# Side-chain chemistry of a nanobody against UPF0235 protein D0Y96_08495

The starting design was a 112-residue nanobody (VHH) that had no reliably predicted way of sitting on its target, the bacterial UPF0235 protein D0Y96_08495. All structures and binding effects here were computed and would need confirming by experiment.

Target sequence: MPETAVSRLVKDSRDGARFMVRVTPRASRTALTGVMGAGDEAAVKVALQAPPVEGKANAALVEFLAELLDVPRTTVEIAGGAQSRNKLIAVRGRPAAEIAAKLEEAMGRVKA

Starting nanobody: EVQLVESGGGLVQAGGSLRLSCVASGITLSDDGGAWYRQPPGNERDWVATIYKDKPFYADSVKGRFTVSRDNAKNTLYLQMNSLEPEDTATYYCWDFDNDIWGQGTLVTVSS

Modelled complex:
């Protein structure tokens, strides 16, 4: 099967899988909203319905991603960019291909 | 008092097999599962295998050679390692999802 755009977003790492997320805070609801960028700098877009307190926004993102990807919350962390809208997400103990498939499935539910 | 204890490591020739065990004490292992990691000498800890909701996941380097499993009656997580290679030499650690704790590790040395 040909490689999808989402499969290019998720990279294998030493501890599992990693991908970039671009966050839009203070949204009316928390949701995946698409992808942006190209190549190695591509990111998954996430709108967050979270208060403007950094720790709460980051916790909301981690909880959302853990539920979306069907992984334990303890396996999801913000590995870089905690104070930035551009965040590097690590999912421990999963291969990139599996995480990419989960993201693609979730993107199929997003109406363009 | 609350701990995970790995065992079953040792010296083995390439092509051989070992079965690692991870026994929890002071807690019950997560019904959702856990993971195995390894730290080669002088290197960072690498993900090896995960079992989550009875579904196994493997790093590419061990896929087809290693099998992760659990026995809830024995409060034990297992890693069956077949067709061992010198590159598998590492200290192996188990990790429990719900309690976010690691064991002390068990050394596996694979000689050619």
């Amino acid at each position: 099967m040909p490689e999808t755009a989402v499969s290019r977003l998720v990279k294998d790492s030493r501890d599992g899988a990693r991908f970039m997320v671009r966050v839009t805070p203070r949204a009316s609801r928390t949701a995946l909203t698409g992808v942006m960028g190209a190549g190695d700098e591509a990111a998954v877009k996430v709108a967050l319905q979270a208060p403007p307190v950094e720790g709460k926004a980051n916790a909301a993102l981690v909880e959302f991603l853990a539920e979306l990807l069907d992984v334990p919350r303890t396996t999801v962390e913000i590995a870089g960019g905690a104070q930035s809208r551009n965040k590097l997400i690590a999912v421990r103990g999963r291969p990139a291909a599996e995480i990419a498939a989960k993201l693609e499935e979730a993107m199929g539910r997003v109406k363009a | 008092e609350v701990q995970l204890v790995e065992s079953g490591g040792g010296l083995v020739q390439a092509g051989g097999s070992l079965r690692l065990s991870c026994v929890a004490s002071g807690i019950t292992l997560s019904d959702d599962g856990g993971a195995w990691y390894r730290q080669p000498p002088g290197n960072e800890r690498d993900w090896v295998a995960t079992i989550y909701k009875d579904k196994p996941f493997y790093a590419d380097s061990v896929k087809g050679r290693f099998t992760v499993s659990r026995d809830n009656a024995k409060n034990t997580l297992y890693l069956q390692m077949n067709s061992l290679e010198p590159e598998d030499t590492a200290t192996y650690y188990c990790w429990d999802f719900d309690n976010d704790i690691w064991g002390q590790g068990t050394l596996v040395t694979v000689s050619s």

Residues are numbered sequentially along each chain, not by an antibody scheme. Each variant was built on the best design so far and compared with it.

## CDR2 and its surroundings

The first substitution, Y52W, replaced a CDR2 tyrosine whose contacts were unknown for lack of a dependable pose. For binding to the target, it was predicted to be beneficial, and it was carried forward. Trp52 lay against target Val71, Pro72 and Arg94 and hydrogen-bonded to the backbone of Asp70. Its broader ring probably covered this loop surface better than tyrosine could.

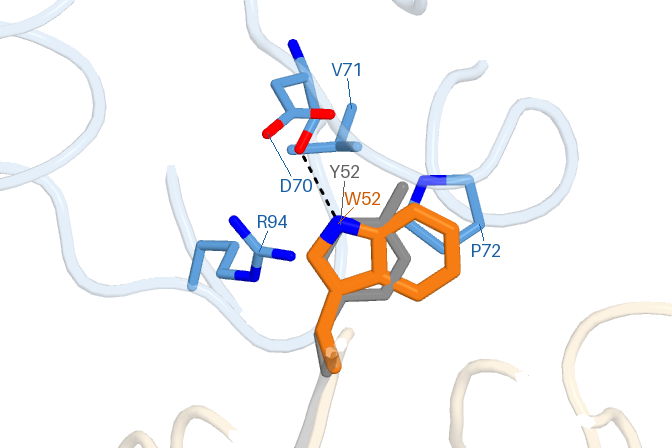
Y52W beside target Asp70, Val71, Pro72 and Arg94, with the old side chain gray, the new one orange and target residues blue. Throughout, dashed lines are the polar contacts of just the one model drawn; some don't hold up in repeat predictions, and the text doesn't count them.

T50D altered a CDR2 threonine that hydrogen-bonded to the backbone of target Gly93. With this substitution, binding would probably be severely compromised. No trustworthy pose remained. Aspartate lacks threonine's hydroxyl donor, and its charge may have been costly so close to the target's backbone.

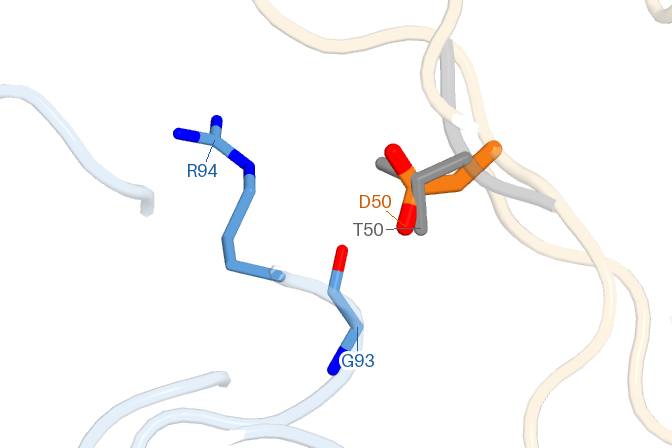
T50D overlaid on the earlier pose, near target Gly93 and Arg94.

K53R+F97Q+D100Y reached across two loops. In CDR2, Lys53 formed a salt bridge with target Asp70. In CDR3, Phe97 rested on target Pro72 and Thr75 with a backbone hydrogen bond to Thr74, and Asp100 touched Thr74. The variant was modelled as a badly compromised binder, with no settled placement. Losing the nonpolar side chain at 97 may have mattered, but the three effects could not be separated.

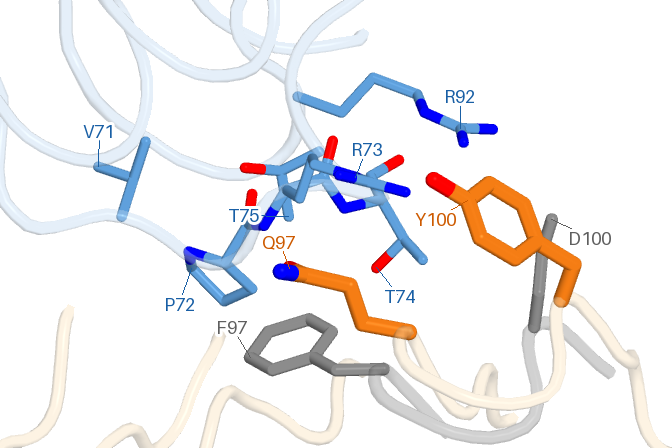
F97Q and D100Y overlaid on the earlier pose, with target Val71 through Thr75 and Arg92.

W52E exchanged the tryptophan spanning target Asp70, Val71, Pro72 and Arg94 for an acid. Against the best design so far, predicted binding was much weaker, and the pose became uncertain. Glutamate offered no flat packing face and may have been repelled by Asp70, despite the nearby arginine.

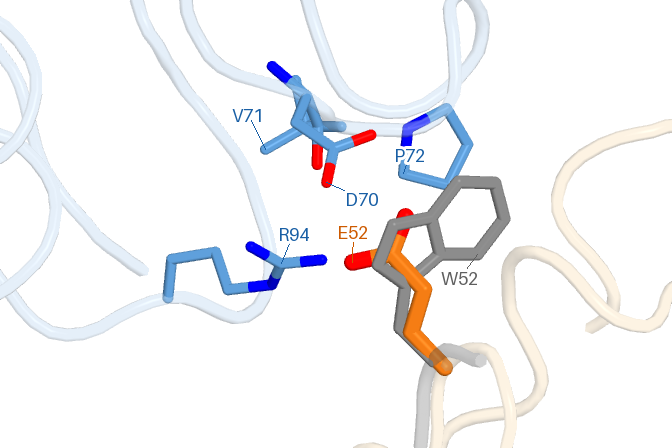
W52E overlaid on the earlier pose, among target Asp70, Val71, Pro72 and Arg94.

## Around target Pro72

F97M replaced the CDR3 ring resting on target Pro72 and Thr75. The computed result was a gain in affinity, and Met97 was kept. It made the same contacts, including the backbone hydrogen bond to target Thr74. Elsewhere, binder Trp52 gained packing on target Asp70, while binder Trp95 lost contact with Thr74 and binder Glu44 lost a backbone hydrogen bond to target Arg14. These shifts did not clearly explain the gain, though a flexible nonpolar chain may have fitted more comfortably than a rigid ring.

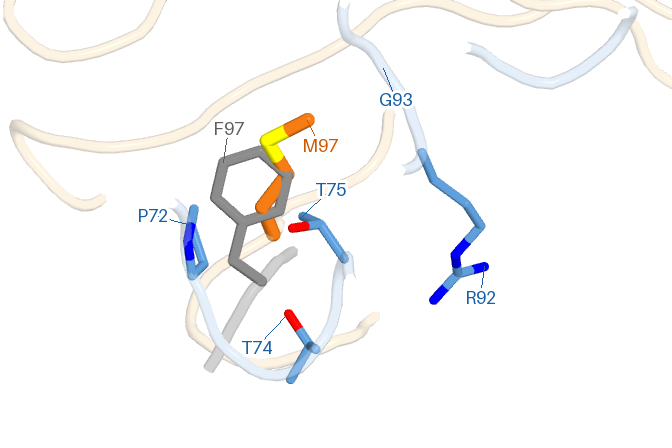
F97M with target Pro72, Thr74, Thr75, Arg92 and Gly93.

Next came D32H+W52H+K53R. Asp32, in CDR1, had no steady target contact, Trp52 covered target Asp70, Val71, Pro72 and Arg94, and Lys53 paired with Asp70. The combination was predicted to be highly beneficial and became the best design so far.

His32 likewise made no lasting contact. His52 packed on target Pro72 and Arg94 and hydrogen-bonded to the latter. Arg53 kept the salt bridge and also lay against Asp70, while binder Asp98 came to rest on Pro72. The smaller ring at 52 may have made room for the arginine, but no one substitution could be credited.

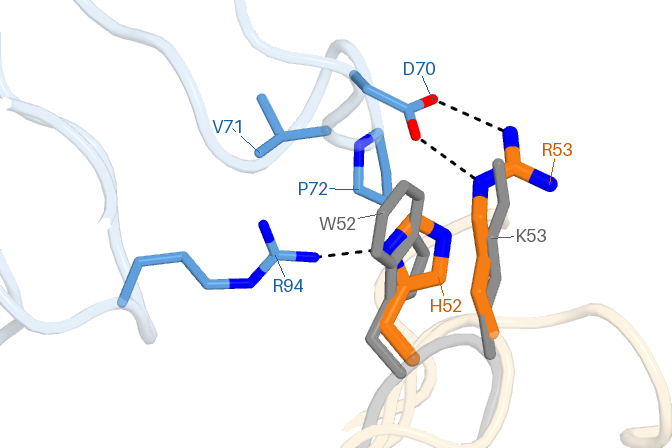
W52H and K53R with target Asp70, Val71, Pro72 and Arg94.

## The target's Arg94 patch and Thr74 edge

F57Y added a hydroxyl to a CDR2 ring that lay across target Arg94, Pro95 and Glu98. Binding would probably be about the same with this substitution, so Phe57 stayed. Tyrosine touched the same residues, suggesting that the ring did the work and the hydroxyl added little.

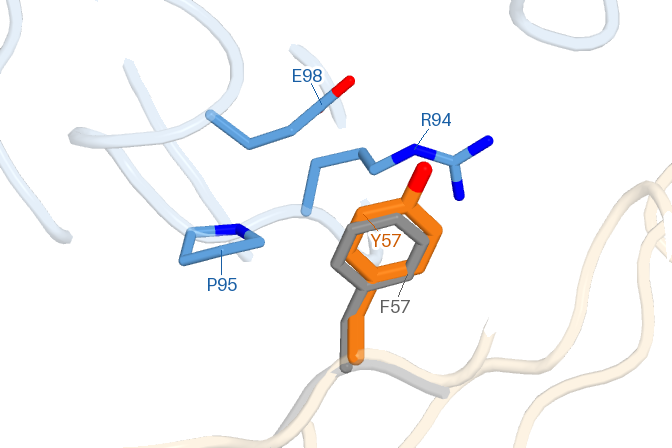
F57Y against target Arg94, Pro95 and Glu98.

T50H+R53G+F57L changed three CDR2 residues: Thr50, bonded to the backbone of target Gly93; Arg53, paired with Asp70; and Phe57, on the Arg94 patch. This variant came out of the modelling as a far poorer binder and could not be placed with confidence. It gave up a hydroxyl, a positive charge and an aromatic face, any of which might have been responsible.

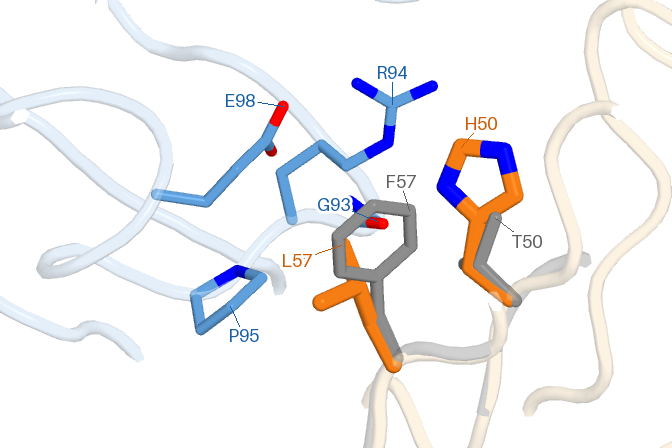
F57L and T50H overlaid on the earlier pose, with target Gly93, Arg94, Pro95 and Glu98.

D100Y was then tried alone, at the CDR3 aspartate touching target Thr74. Compared with the best design so far, it was predicted to bind far more weakly, and no dependable pose emerged. Added bulk or lost charge could have been the cause. Either way, this substitution may also have contributed to the earlier result for K53R+F97Q+D100Y.

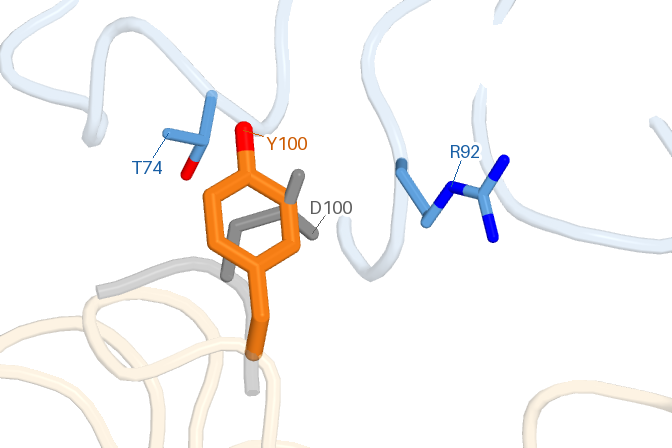
D100Y near target Thr74 and Arg92.

T50A+F57Q+D100S replaced the threonine bonded to target Gly93, the ring over Arg94, Pro95 and Glu98, and the aspartate on Thr74. The calculation gave a large loss in affinity and no clear binding arrangement. Alanine could not supply the side-chain hydrogen bond and glutamine had no ring, though their individual costs were unknown.

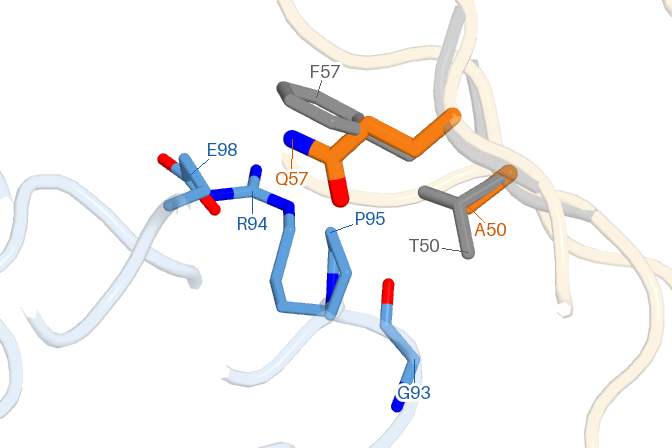
F57Q and T50A overlaid on the earlier pose, with target Gly93, Arg94, Pro95 and Glu98.

D100S by itself shortened and neutralized the side chain on target Thr74. It was predicted to be harmful, though less so than the triple substitution. Ser100 only grazed target Thr74 and Arg92, and binder Met97 lost its packing on Pro72. Aspartate may therefore have helped hold CDR3 in position.

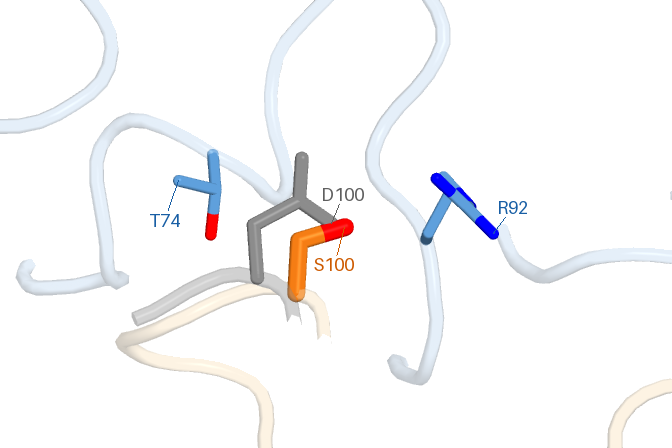
D100S near target Thr74 and Arg92.

## Contacts across CDR2 and CDR3

In T50N+H52W+D98Y, the outgoing residues were Thr50, bonded to target Gly93; His52, on Pro72 and Arg94; and Asp98, also on Pro72. With these substitutions, binding would probably be greatly compromised. The model found no convincing pose. Tryptophan had been accommodated at 52 before, so the other two substitutions or its changed surroundings may have been the problem.

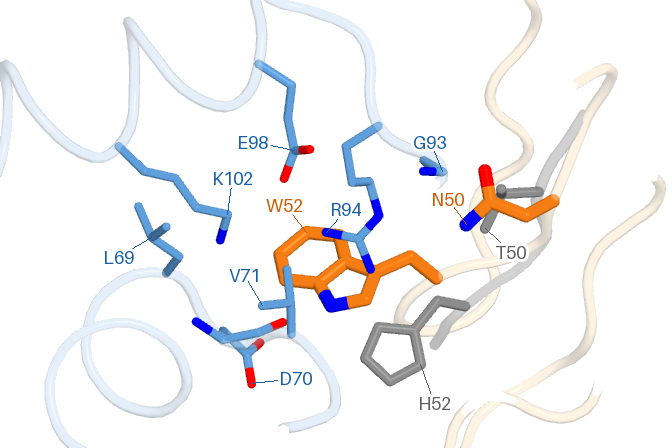
H52W and T50N overlaid on the earlier pose, with target residues including Asp70, Val71, Gly93 and Arg94.

H52W+F57Q+W95Q altered the two CDR2 rings touching target Arg94, along with the CDR3 tryptophan on target Thr75 and Arg92. The variant behaved computationally as a severely compromised binder, with its position left unresolved. Swapping two aromatics for glutamines plausibly removed too much packing, but the return to Trp52 could also have played a part.

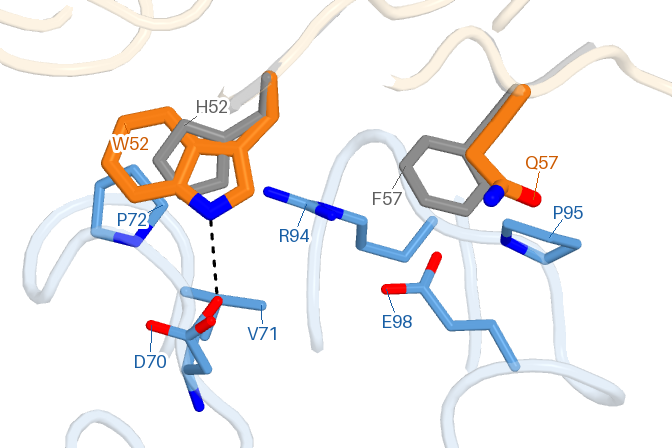
H52W and F57Q with target Asp70, Val71, Pro72, Arg94, Pro95 and Glu98.

D100T put a branched, neutral residue in place of the aspartate on target Thr74. Relative to the best design so far, expected binding was much weaker. Yet Thr100 still packed on Thr74, and binder Glu44 gained packing on target Arg14, so the contacts did not explain the drop. Tyrosine, serine and threonine all lacked aspartate's negative charge, which might have suited nearby target Arg92, although no salt bridge to it was seen.

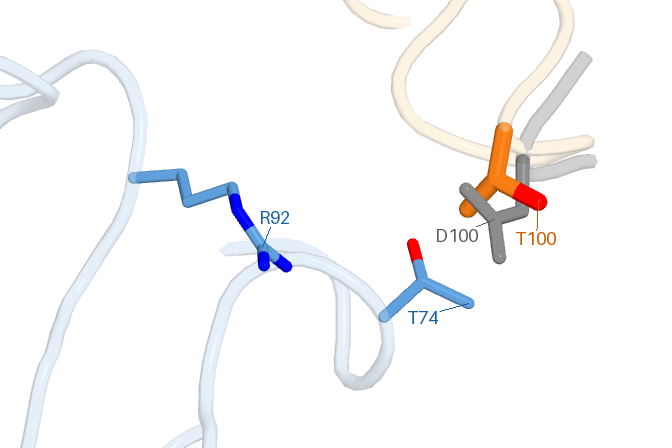
D100T near target Thr74 and Arg92.

F57R brought a positive charge to the position whose ring covered target Arg94, Pro95 and Glu98. The predicted result was a large loss in affinity. Arg57 still packed on Arg94 and Pro95 and formed a salt bridge with Glu98, but its charge sat close to that of Arg94. Binder Glu44 also lost its salt bridge with target Arg14. Repulsion and the missing ring probably outweighed the new ion pair.

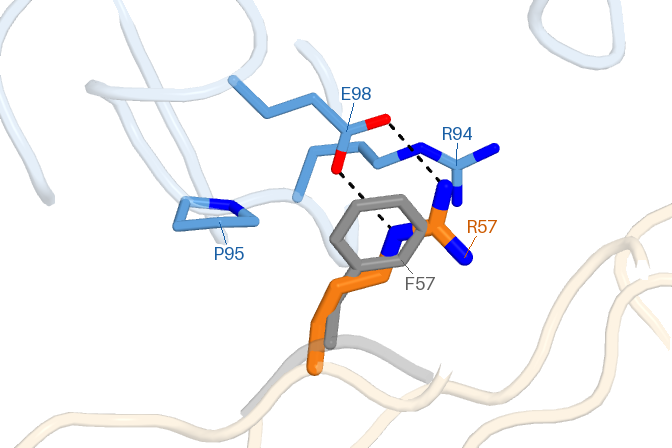
F57R against target Arg94, Pro95 and Glu98.

M97S shortened the methionine that by then packed on target Pro72, Thr75 and Gly93, with a backbone hydrogen bond to Thr74. In the model, this was very harmful to binding. Ser97 kept the hydrogen bond but none of the packing, suggesting that the position needed nonpolar bulk as well as its backbone.

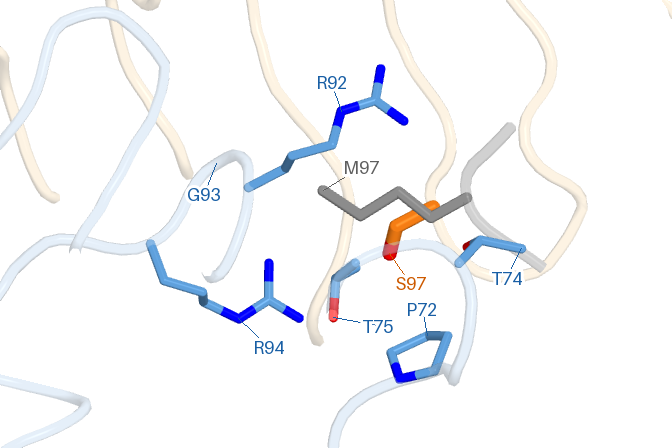
M97S with target Pro72, Thr74, Thr75 and Arg92 through Arg94.

H52V replaced the histidine that packed on target Pro72 and Arg94 and hydrogen-bonded to the latter. With valine there, binding would probably be sharply reduced. Val52 scarcely reached Arg94, and binder Arg53 lost its salt bridge with target Asp70. Histidine's reach and polar ring seemed to support its neighbor's contact as well as its own.

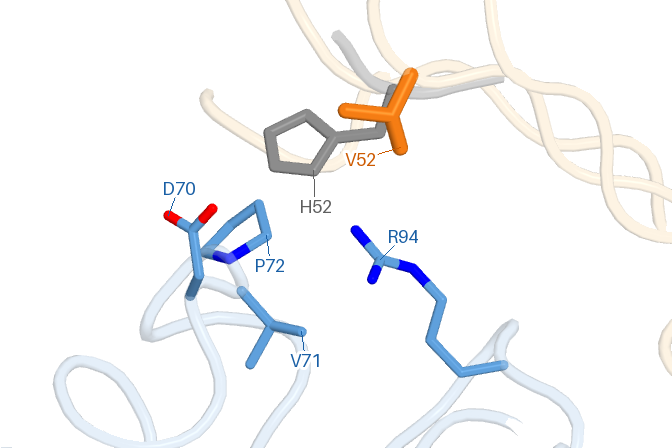
H52V among target Asp70, Val71, Pro72 and Arg94.

M97I put a branched nonpolar residue in place of the methionine on target Pro72, Thr75 and Gly93. The variant was modelled as a weaker binder, though less impaired than M97S. Ile97 kept the packing on Pro72 and Thr75 and the backbone bond to Thr74, but missed Gly93. Binder Asp98 and Asp100 also lost their contacts with target Pro72 and Thr74, respectively. Branching next to the backbone may have displaced the loop.

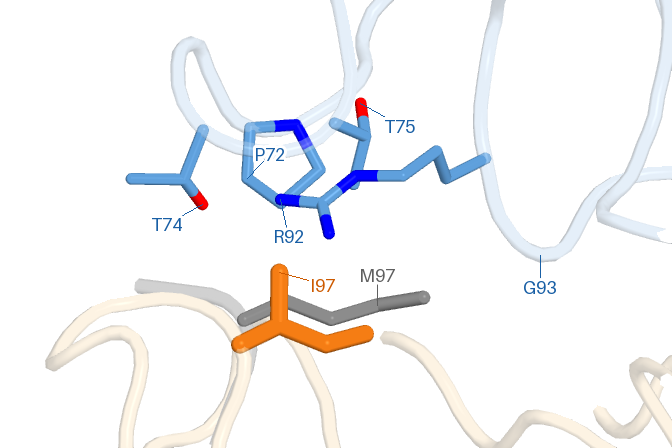
M97I with target Pro72, Thr74, Thr75, Arg92 and Gly93.

## The resulting interface

The best design overall differed from the start by D32H+Y52H+K53R+F97M. It had a confidently modelled interface and far better predicted binding.

Final nanobody: EVQLVESGGGLVQAGGSLRLSCVASGITLSDHGGAWYRQPPGNERDWVATIHRDKPFYADSVKGRFTVSRDNAKNTLYLQMNSLEPEDTATYYCWDMDNDIWGQGTLVTVSS

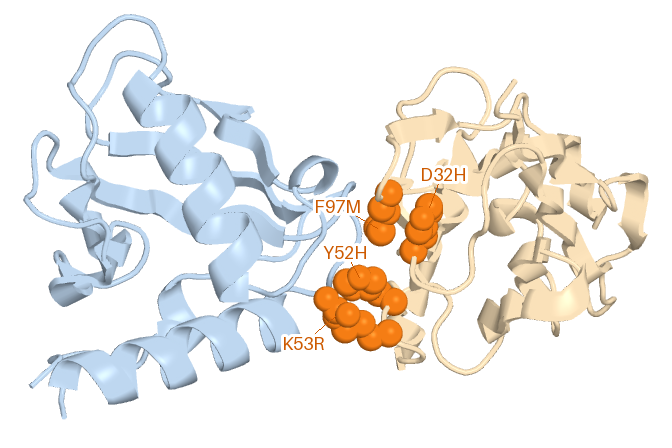
The final complex, with the target pale blue, the binder pale orange and side chains that differ from the start shown as orange spheres.

The framework also took part. Binder Glu44 and Asp46 formed salt bridges with target Arg14, and Tyr37 hydrogen-bonded to the backbones of target Asp15 and Gly93. Binder Trp47 made a backbone hydrogen bond with Arg14 and packed on Asp15 and Gly93 through Pro95. Binder Asp60 sat near the like-charged target Asp12. None of these positions was varied.

## What this target wants from a binder

In CDR2, the predictions favored threonine's hydroxyl at 50 for the backbone of target Gly93, a compact hydrogen-bonding ring at 52 against Pro72 and Arg94, and an uncharged aromatic, Phe or Tyr, at 57 over Arg94 and Pro95. A positive residue at 53 paired with target Asp70, although arginine's advantage over lysine was never isolated.

In CDR3, they favored a long, flexible, nonpolar side chain at 97 against target Pro72, Thr75 and Gly93, and aspartate at 100 beside Thr74. Binder Trp95 and Asp98 added packing but were never changed alone.

The predictions argued against acids at 50 or 52, valine at 52, a positive charge at 57 next to target Arg94, short or branched side chains at 97, and every neutral replacement tried at 100.